User: Which surface of this bacterial SCP orthologue domain-containing protein does the nanobody cover?

Target: MRDQEVLEEVKSTLALLTAKAPGRAIEVRVPPYAAVQCGDGPTHTRGTPANVIEMNAPTWLALAKGEINWADALINGDIIASGVRADLSEYLPLRIQS

Starting nanobody: QVQLVESGGGLVQAGGSLRLSCAASGRTSSLFAMGWFRQAQGKEREFVATISLDSGNTYYTNSVKGRFTISRDDATNTVYLQMNSLKPEDTAIYYCAAEKDPKAIIEFGEGAYDYWGQGTQVTVSS

Predicted complex (target, then binder):
């Protein structure tokens, strides 16, 4: 039950990210729940992503809600980011209210 | 319809290796992702690994990273799970599963998977 609630929150916030930043330039992973591609960039969509961001669900949800900022999470080691464009700071926080 | 058939399970000593196979047949052109779940006795079924059939990207639960590798053979519609450095905690029934229809989010929750195999037992002894 708790795991399902976290899954739905991760899915809904990742959907907001893809709506705000459409594209396939950056892969954002929130194991064990989900992953998306987002961000405007090169038209190539072959298997190996050039920009990868990975974090756990508590970190992702805190970033999405604006409870922590990108720079602090990165410095604290809460985000694994690989690639020159692996940066979500311009899209965060996400609009979570009506 | 899509049918998934697992093979390769068995008994292995801790530190050993096994390779699981999952062959997909039927209307496989609609498949978006294929992956593996496992269920230990008395536990809920959990995500292990998945591969996107669109991008080829691979995804793993944290407890298997560095030890398990998922891969595919497009010519045979077969997905493999190479399991190295096996631990008694990896003992479980391993299920192949497939997610149909492209979407913006690749989901790792079992509710997103439309097709399931019968399961294959993996037992790791100390």
């Amino acid at each position: 039950m708790r795991d399902q609630e976290v899954l739905e929150e991760v899915k809904s916030t990742l959907a907001l990210l893809t709506a705000k930043a459409p594209g396939r330039a950056i892969e954002v992973r929130v194991p064990p729940y989900a992953a998306v591609q987002c961000g405007d960039g090169p038209t190539h969509t072959r298997g190996t992503p050039a920009n990868v961001i990975e974090m756990n669900a508590p970190t992702w949800l805190a970033l999405a809600k604006g409870e922590i900022n990108w720079a602090d999470a990165l410095i604290n080691g809460d985000i694994i980011a690989s690639g020159v464009r692996a940066d979500l700071s311009e899209y965060l926080p996400l609009r979570i209210q009506s | 319809q899509v049918q998934l058939v697992e093979s390769g399970g068995g008994l292995v000593q801790a530190g050993g290796s096994l390779r699981l196979s999952c062959a997909a047949s039927g209307r496989t052109s609609s498949l978006f992702a294929m992956g593996w779940f496992r269920q230990a006795q008395g536990k809920e079924r959990e995500f292990v690994a998945t591969i996107s059939l669109d991008s080829g990207n691979t995804y793993y639960t944290n407890s298997v990273k560095g030890r398990f590798t998922i891969s595919r053979d497009d010519a045979t519609n077969t997905v493999y799970l190479q399991m190295n450095s096996l631990k008694p905690e990896d003992t479980a029934i391993y299920y192949c599963a497939a997610e149909k229809d492209p979407k913006a989010i690749i989901e790792f929750g079992e509710g997103a998977y439309d097709y399931w195999g019968q399961g294959t037992q993996v037992t790791v002894s100390s």

Advisor: The modelled site spans a helix running through L7, K11, L14, A15 and T18, strand residues including E27, R29, Y33 to Q37 and E54, and loops carrying R24, P31, P32 and T45 to P49. All structures and binding outcomes here are computed, and none has been checked by experiment. Both chains are numbered sequentially, without an antibody numbering scheme.

User: What does I105D, in the nanobody's CDR3, do?

Advisor: It is a predicted loss. Neither the start nor this variant settles into a reliable pose, so there are no contacts to explain why a charged side chain fares worse. The start remains the running best.

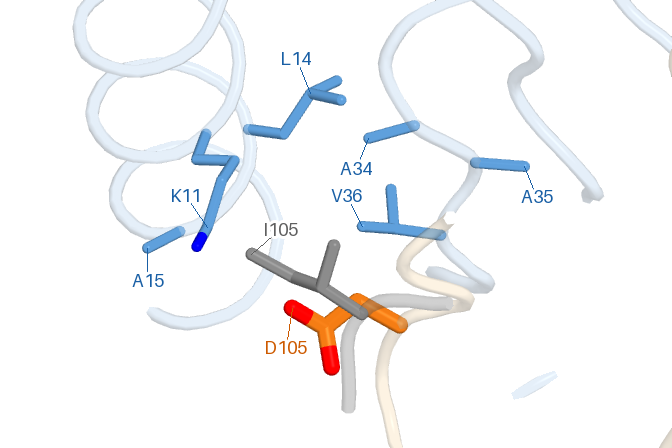
I105D near target K11, L14, A15 and A34 to V36, with the old side chain gray, the new one orange and target residues blue. Here and below, any dashes link polar atoms that lie close in one sampled model; a bond that most other predictions lack is treated as absent in the text.

User: And I105M at the same position?

Advisor: That comes out ahead in the prediction and becomes the running best. The binder now docks convincingly, with M105 lying against target K11, L14 and A15 on the helix and A34 and V36 on the strand. This largely nonpolar patch plausibly suits methionine better than aspartate. Isoleucine is nonpolar too, so shape probably matters as well.

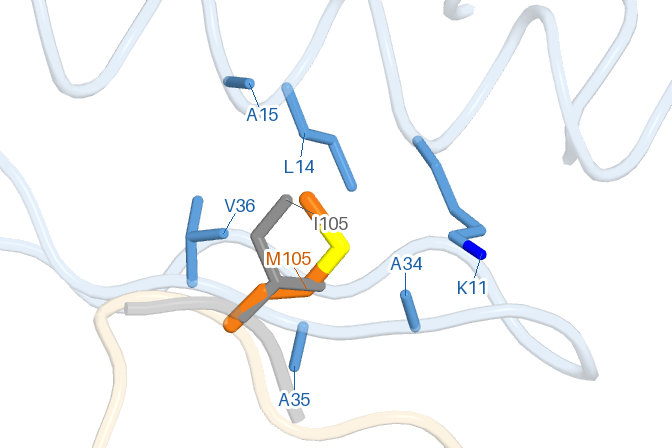
I105M with target K11, L14, A15 and A34 to V36.

User: What about D54V/I106A, in CDR2 and CDR3?

Advisor: The prediction is about level, so neither mutation is kept. Binder D54 has a salt bridge with target R24, whereas valine rests against target V52 and E54 in a different pose. Alanine at 106 loses isoleucine's packing on target A35 but keeps the hydrogen bond between their backbones. With the pose shifted, the two effects are hard to separate.

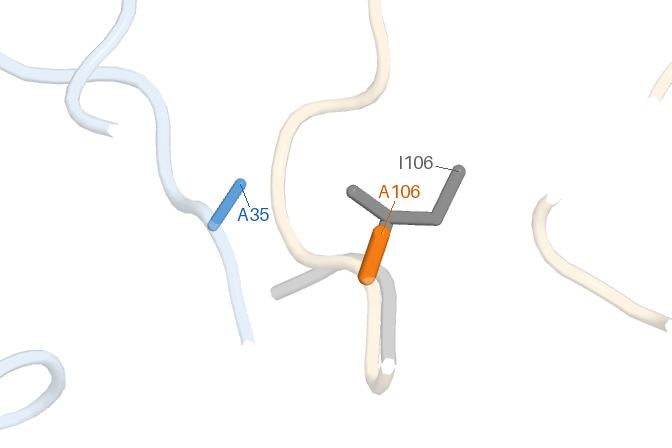
I106A beside target A35.

User: How does N57K in CDR2 fare?

Advisor: It comes out behind in the prediction and is dropped. Binder N57 hydrogen-bonds to target E27 and H44 and sits against E27, while the lysine variant has no dependable pose. A positive charge near a glutamate looks attractive, but the short amide may supply a geometry that lysine cannot.

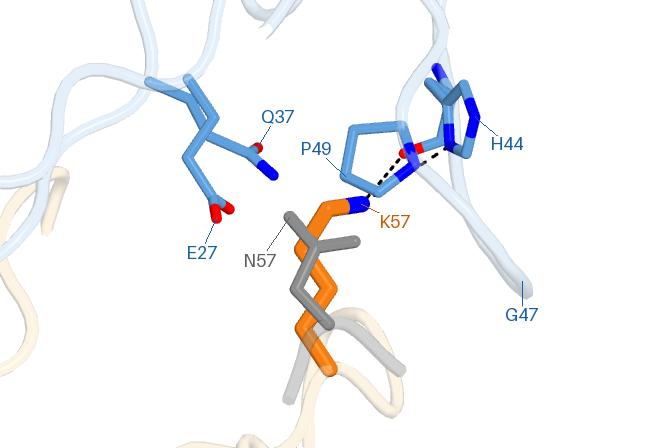
N57K among target E27, Q37, H44, G47 and P49.

User: What happens with G56L/F108L?

Advisor: The pair gives a predicted loss. Binder G56 only grazes target R46 and G47, and leucine there leans on R46. Binder F108 covers target P31 to A34; leucine keeps the backbone hydrogen bond to Y33 but no longer reaches P31. The salt bridge from binder D54 to target R24 also goes. Either mutation could be responsible, and both are set aside.

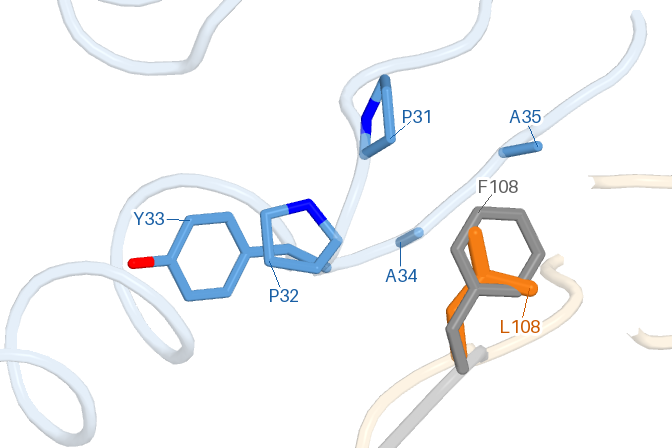
F108L with target P31 to A35.

User: And S55N/I106F?

Advisor: A predicted loss, leaving the running best unchanged. Binder S55 brushes target Q37, T45 and R46, and asparagine brushes just the first two. F106 makes the same packing and backbone bond with target A35 as isoleucine. Elsewhere, binder N57 stops packing against target E27, and binder F108 against target P31, so the cost may be indirect.

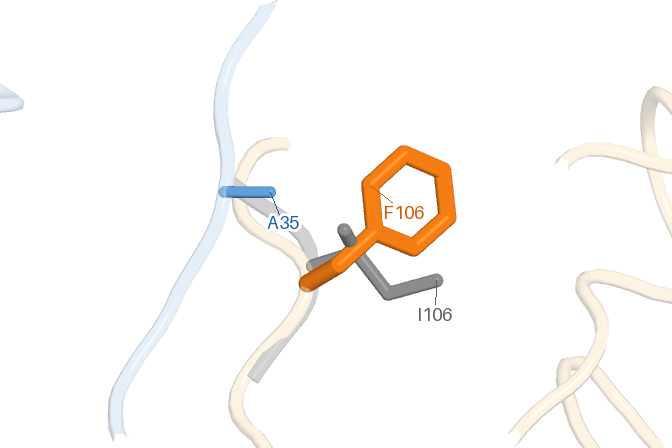
I106F beside target A35.

User: What does Y59M do in CDR2?

Advisor: It falls far behind in the prediction and is discarded. Binder Y59 hydrogen-bonds to target E27 and lies against E27, R29 and A35; with methionine, no reliable pose emerges. Tyrosine offers a flat ring and a hydroxyl together, and this spot probably uses both.

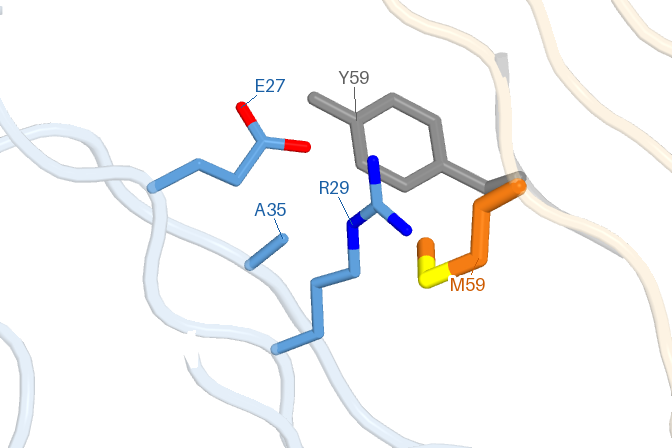
Y59M laid onto the earlier design's pose, with target E27, R29 and A35.

User: What about E107D in CDR3?

Advisor: This step is a predicted gain and joins I105M in the running best. Both acids pack against target K11 and form a salt bridge with it. Binder framework residue F47 picks up target P32, while binder I106 loses its packing on target A35 and binder F108 loses target P31. Aspartate is one carbon shorter and may seat the loop differently, though the contacts alone don't explain the gain.

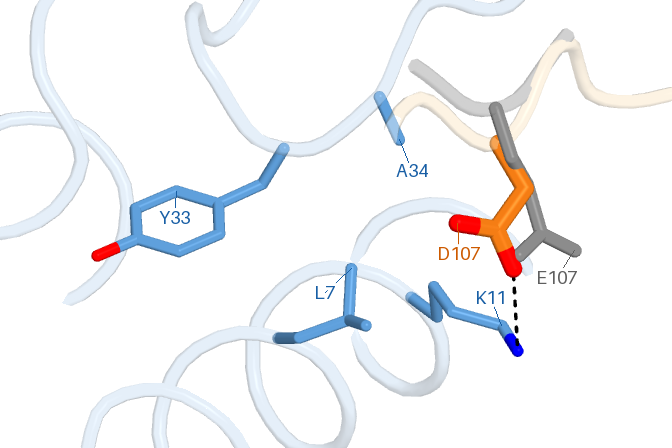
E107D with target L7, K11, Y33 and A34.

User: How does S52I/E99K turn out?

Advisor: It comes out ahead in the prediction, and both mutations are carried forward. Neither binder position, 52 in CDR2 or 99 in CDR3, holds a lasting target contact before or after. Binder F108 does gain packing on target A35. An effect on loop shape or overall charge is possible, but neither mutation can be credited alone.

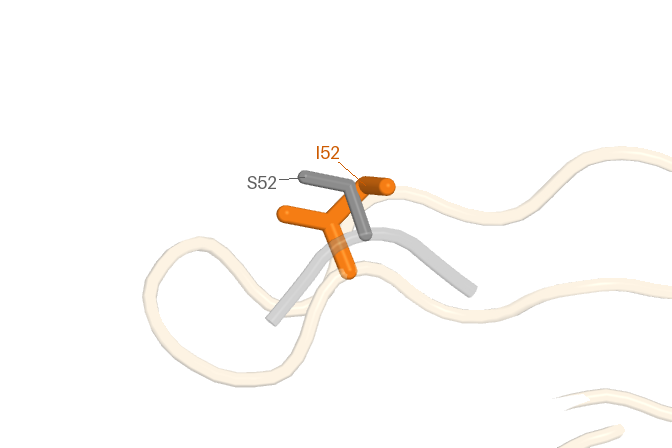
S52I, with no target residue close enough to draw.

User: And S55N/A104K?

Advisor: The prediction is essentially unchanged, so the running best stands. Binder 55 gives up a glancing contact with target G47, and lysine at 104 skims target A35 and V36 as alanine does. Both seem peripheral. Binder N57 loses its hydrogen bond to target E27, with no evident net cost.

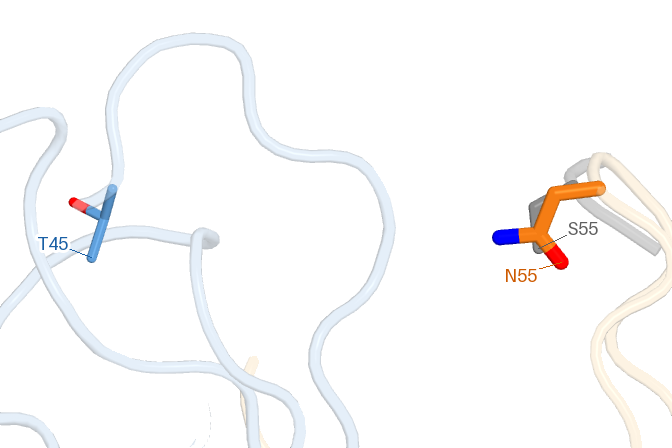
S55N near target T45.

User: What comes of Y59L/F108L?

Advisor: A large predicted loss, and the pair is rejected. No trustworthy pose remains once both rings are gone: binder Y59 from target E27, R29 and A35, and binder F108 from target P32 to A35. Replacing Y59 alone with methionine is already very costly, so this step cannot show how much F108L adds.

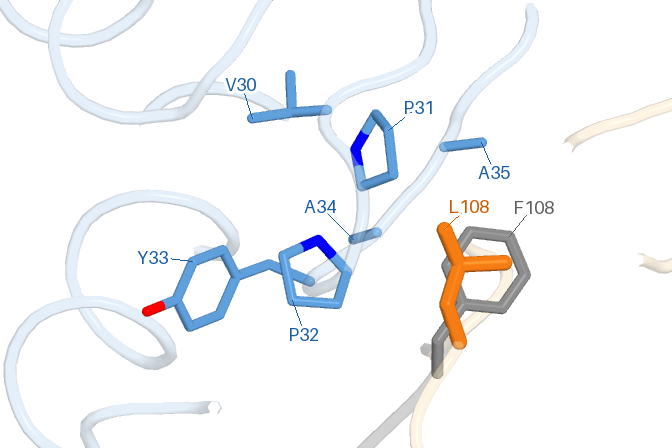
F108L with target V30 to A35.

User: What does D107E do in this background?

Advisor: The reversal comes out behind in the prediction, so aspartate stays. Glutamate keeps the packing and salt bridge with target K11, and binder D54 even gains a hydrogen bond involving backbone with target R46. The contacts don't account for the loss, but the shorter acid is now favored in two backgrounds.

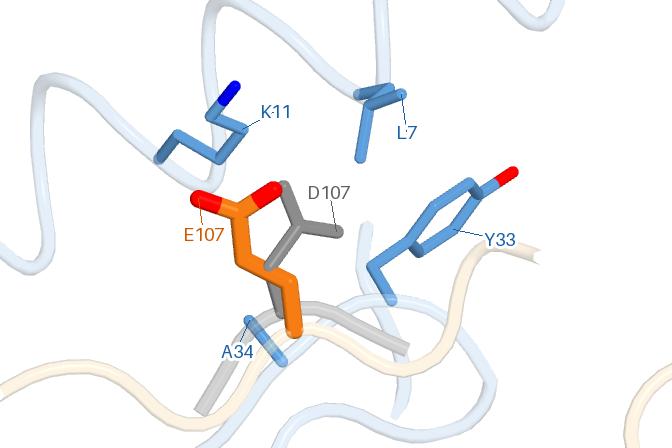
D107E with target L7, K11, Y33 and A34.

User: And T58N in CDR2?

Advisor: It makes no real difference to the prediction and isn't adopted. Threonine and asparagine both only graze target R29. Although it lies between binder N57 and Y59, this side chain appears to do little at the interface.

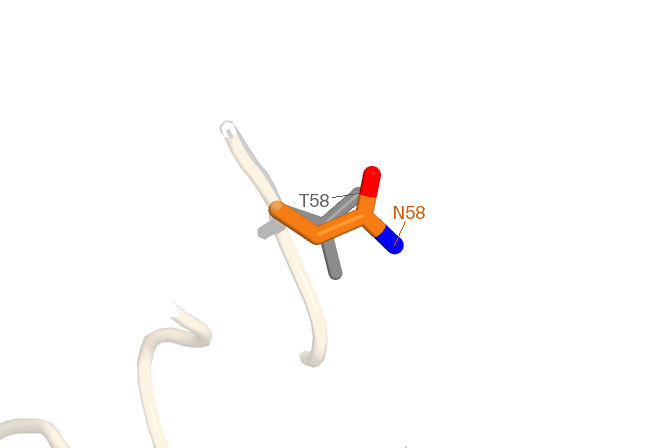
T58N, with no target residue near enough to show.

User: How about S55D/M105V?

Advisor: Together they bring a predicted gain and enter the running best. Binder S55 only brushes target G47, whereas aspartate lightly touches target R24, T45, R46 and G47. Its charge may complement those arginines, though no salt bridge appears. V105 keeps methionine's contacts with target K11, L14, A15 and V36 and gives up A34. A compact nonpolar residue apparently fits, but which mutation drives the gain is unresolved.

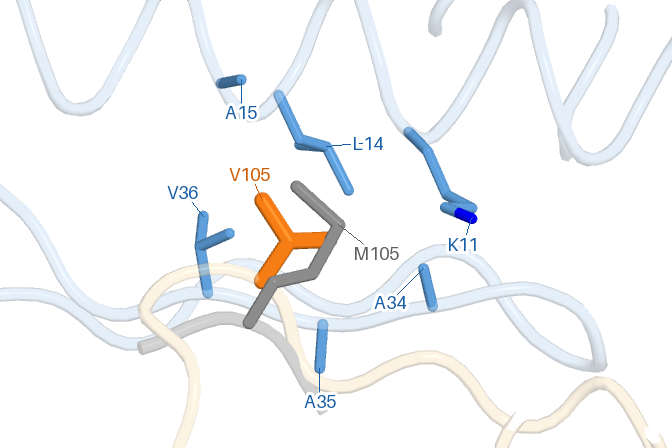
M105V with target K11, L14, A15 and A34 to V36.

User: What does N57R/I106Q do?

Advisor: The predicted loss is large, and neither is kept. In the running best, binder N57 hydrogen-bonds to target E27 and rests on target P49, while binder I106 bonds to target A35 through the backbone. The variant finds no convincing pose. Arginine's failure would echo lysine's at 57, but glutamine at 106 may share the blame.

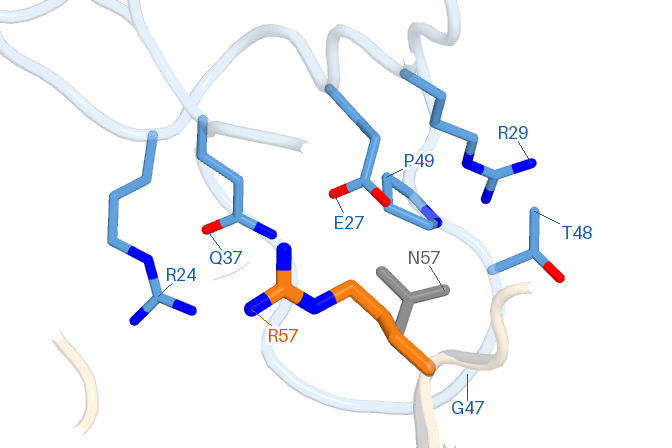
N57R laid onto the earlier design's pose, with target residues including E27, R29 and P49.

User: And D54Y/Y59K?

Advisor: This pair lands far behind in the prediction and is dropped. Binder D54 has no stable target contact by now, but binder Y59 still engages target E27, R29 and A35, and the variant cannot be placed reliably. Losing that tyrosine is the likelier cause, although added bulk at 54 isn't tested separately.

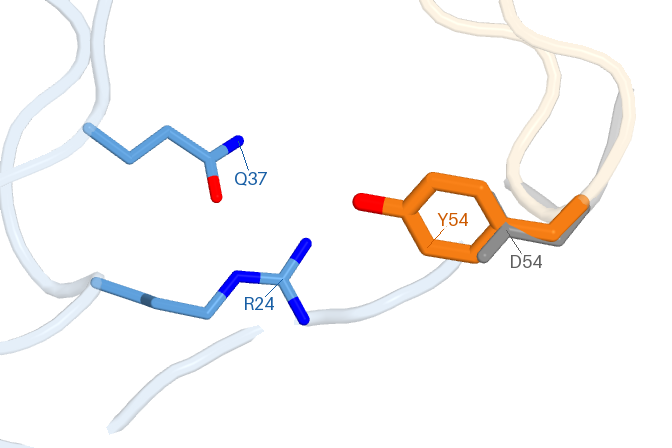
D54Y laid onto the earlier design's pose, near target R24 and Q37.

User: How does Y59M fare on the current running best?

Advisor: Again it is a large predicted loss, so tyrosine stays. Without the hydrogen bond to target E27 and the ring against target E27, R29 and A35, the pose is once more uncertain. The gains made elsewhere don't compensate.

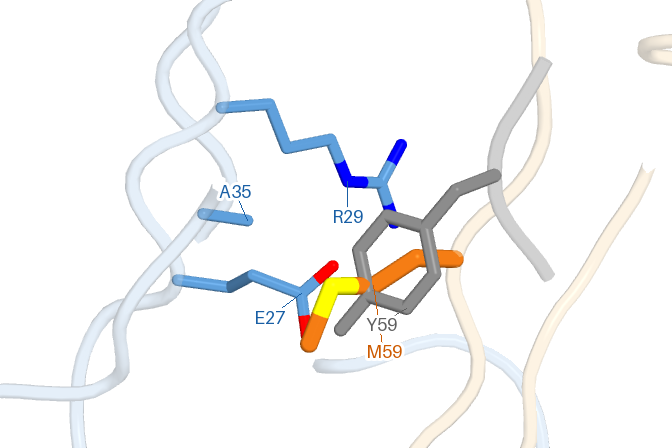
Y59M with target E27, R29 and A35.

User: What about D55H/I106L?

Advisor: It comes out far behind in the prediction and is not retained. Binder D55's light contacts with target R24 and T45 to G47, and binder I106's backbone bond to target A35, give way to an unreliable pose. Histidine removes a negative charge near arginines, and leucine might alter the loop's shape. Still, uncharged serine at 55 and other residues at 106 have allowed docking, so the cause is unclear.

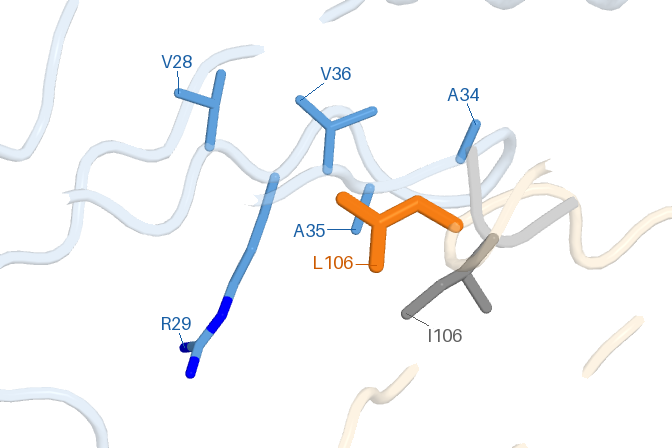
I106L laid onto the earlier design's pose, with target V28, R29 and A34 to V36.

User: And A104V in CDR3?

Advisor: The prediction comes out about even, so alanine remains. It skims target T18, A35 and V36, while valine packs against T18. Firmer contact at this edge brings no evident benefit.

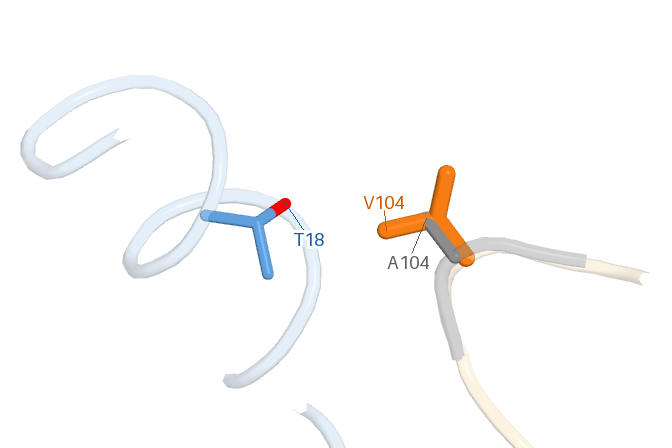
A104V beside target T18.

User: Which design is best overall, and what does this target want from a binder?

Advisor: The best carries S52I/S55D/E99K/I105V/E107D. It is a large predicted gain over the start and has a confidently modelled interface.

Its sequence: QVQLVESGGGLVQAGGSLRLSCAASGRTSSLFAMGWFRQAQGKEREFVATIILDDGNTYYTNSVKGRFTISRDDATNTVYLQMNSLKPEDTAIYYCAAKKDPKAVIDFGEGAYDYWGQGTQVTVSS

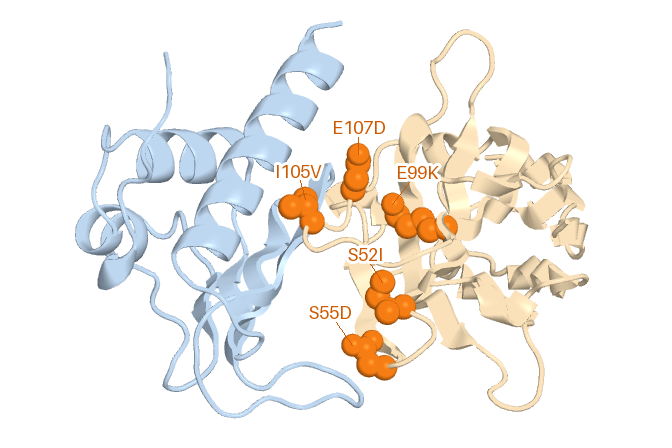
The whole final complex, with the target pale blue, the binder pale orange and side chains that differ from the start as orange spheres.

User: What should a designer take from it?

Advisor: In CDR3, the predictions favor a well-fitting nonpolar residue at binder 105, methionine or valine, against target K11, L14, A15 and V36. They prefer aspartate to glutamate at 107 for pairing with target K11. Binder 106 and 108 make backbone hydrogen bonds to target A35 and Y33, and F108's ring covers target P32 to A35, though its replacement is never tested alone.

In CDR2, they favor tyrosine at 59, against target E27, R29 and A35, and asparagine at 57, also bonding to E27. The framework completes the modelled interface: binder F47 on target P32, binder N62 on target P31, and binder K65 in a salt bridge with target E54. Binder 58 and 104 tolerate the substitutions tried.

The predictions weigh against replacing Y59, putting long basic side chains at 57 or placing aspartate at 105. They also favor caution at 106, where no variant carrying a replacement comes out ahead.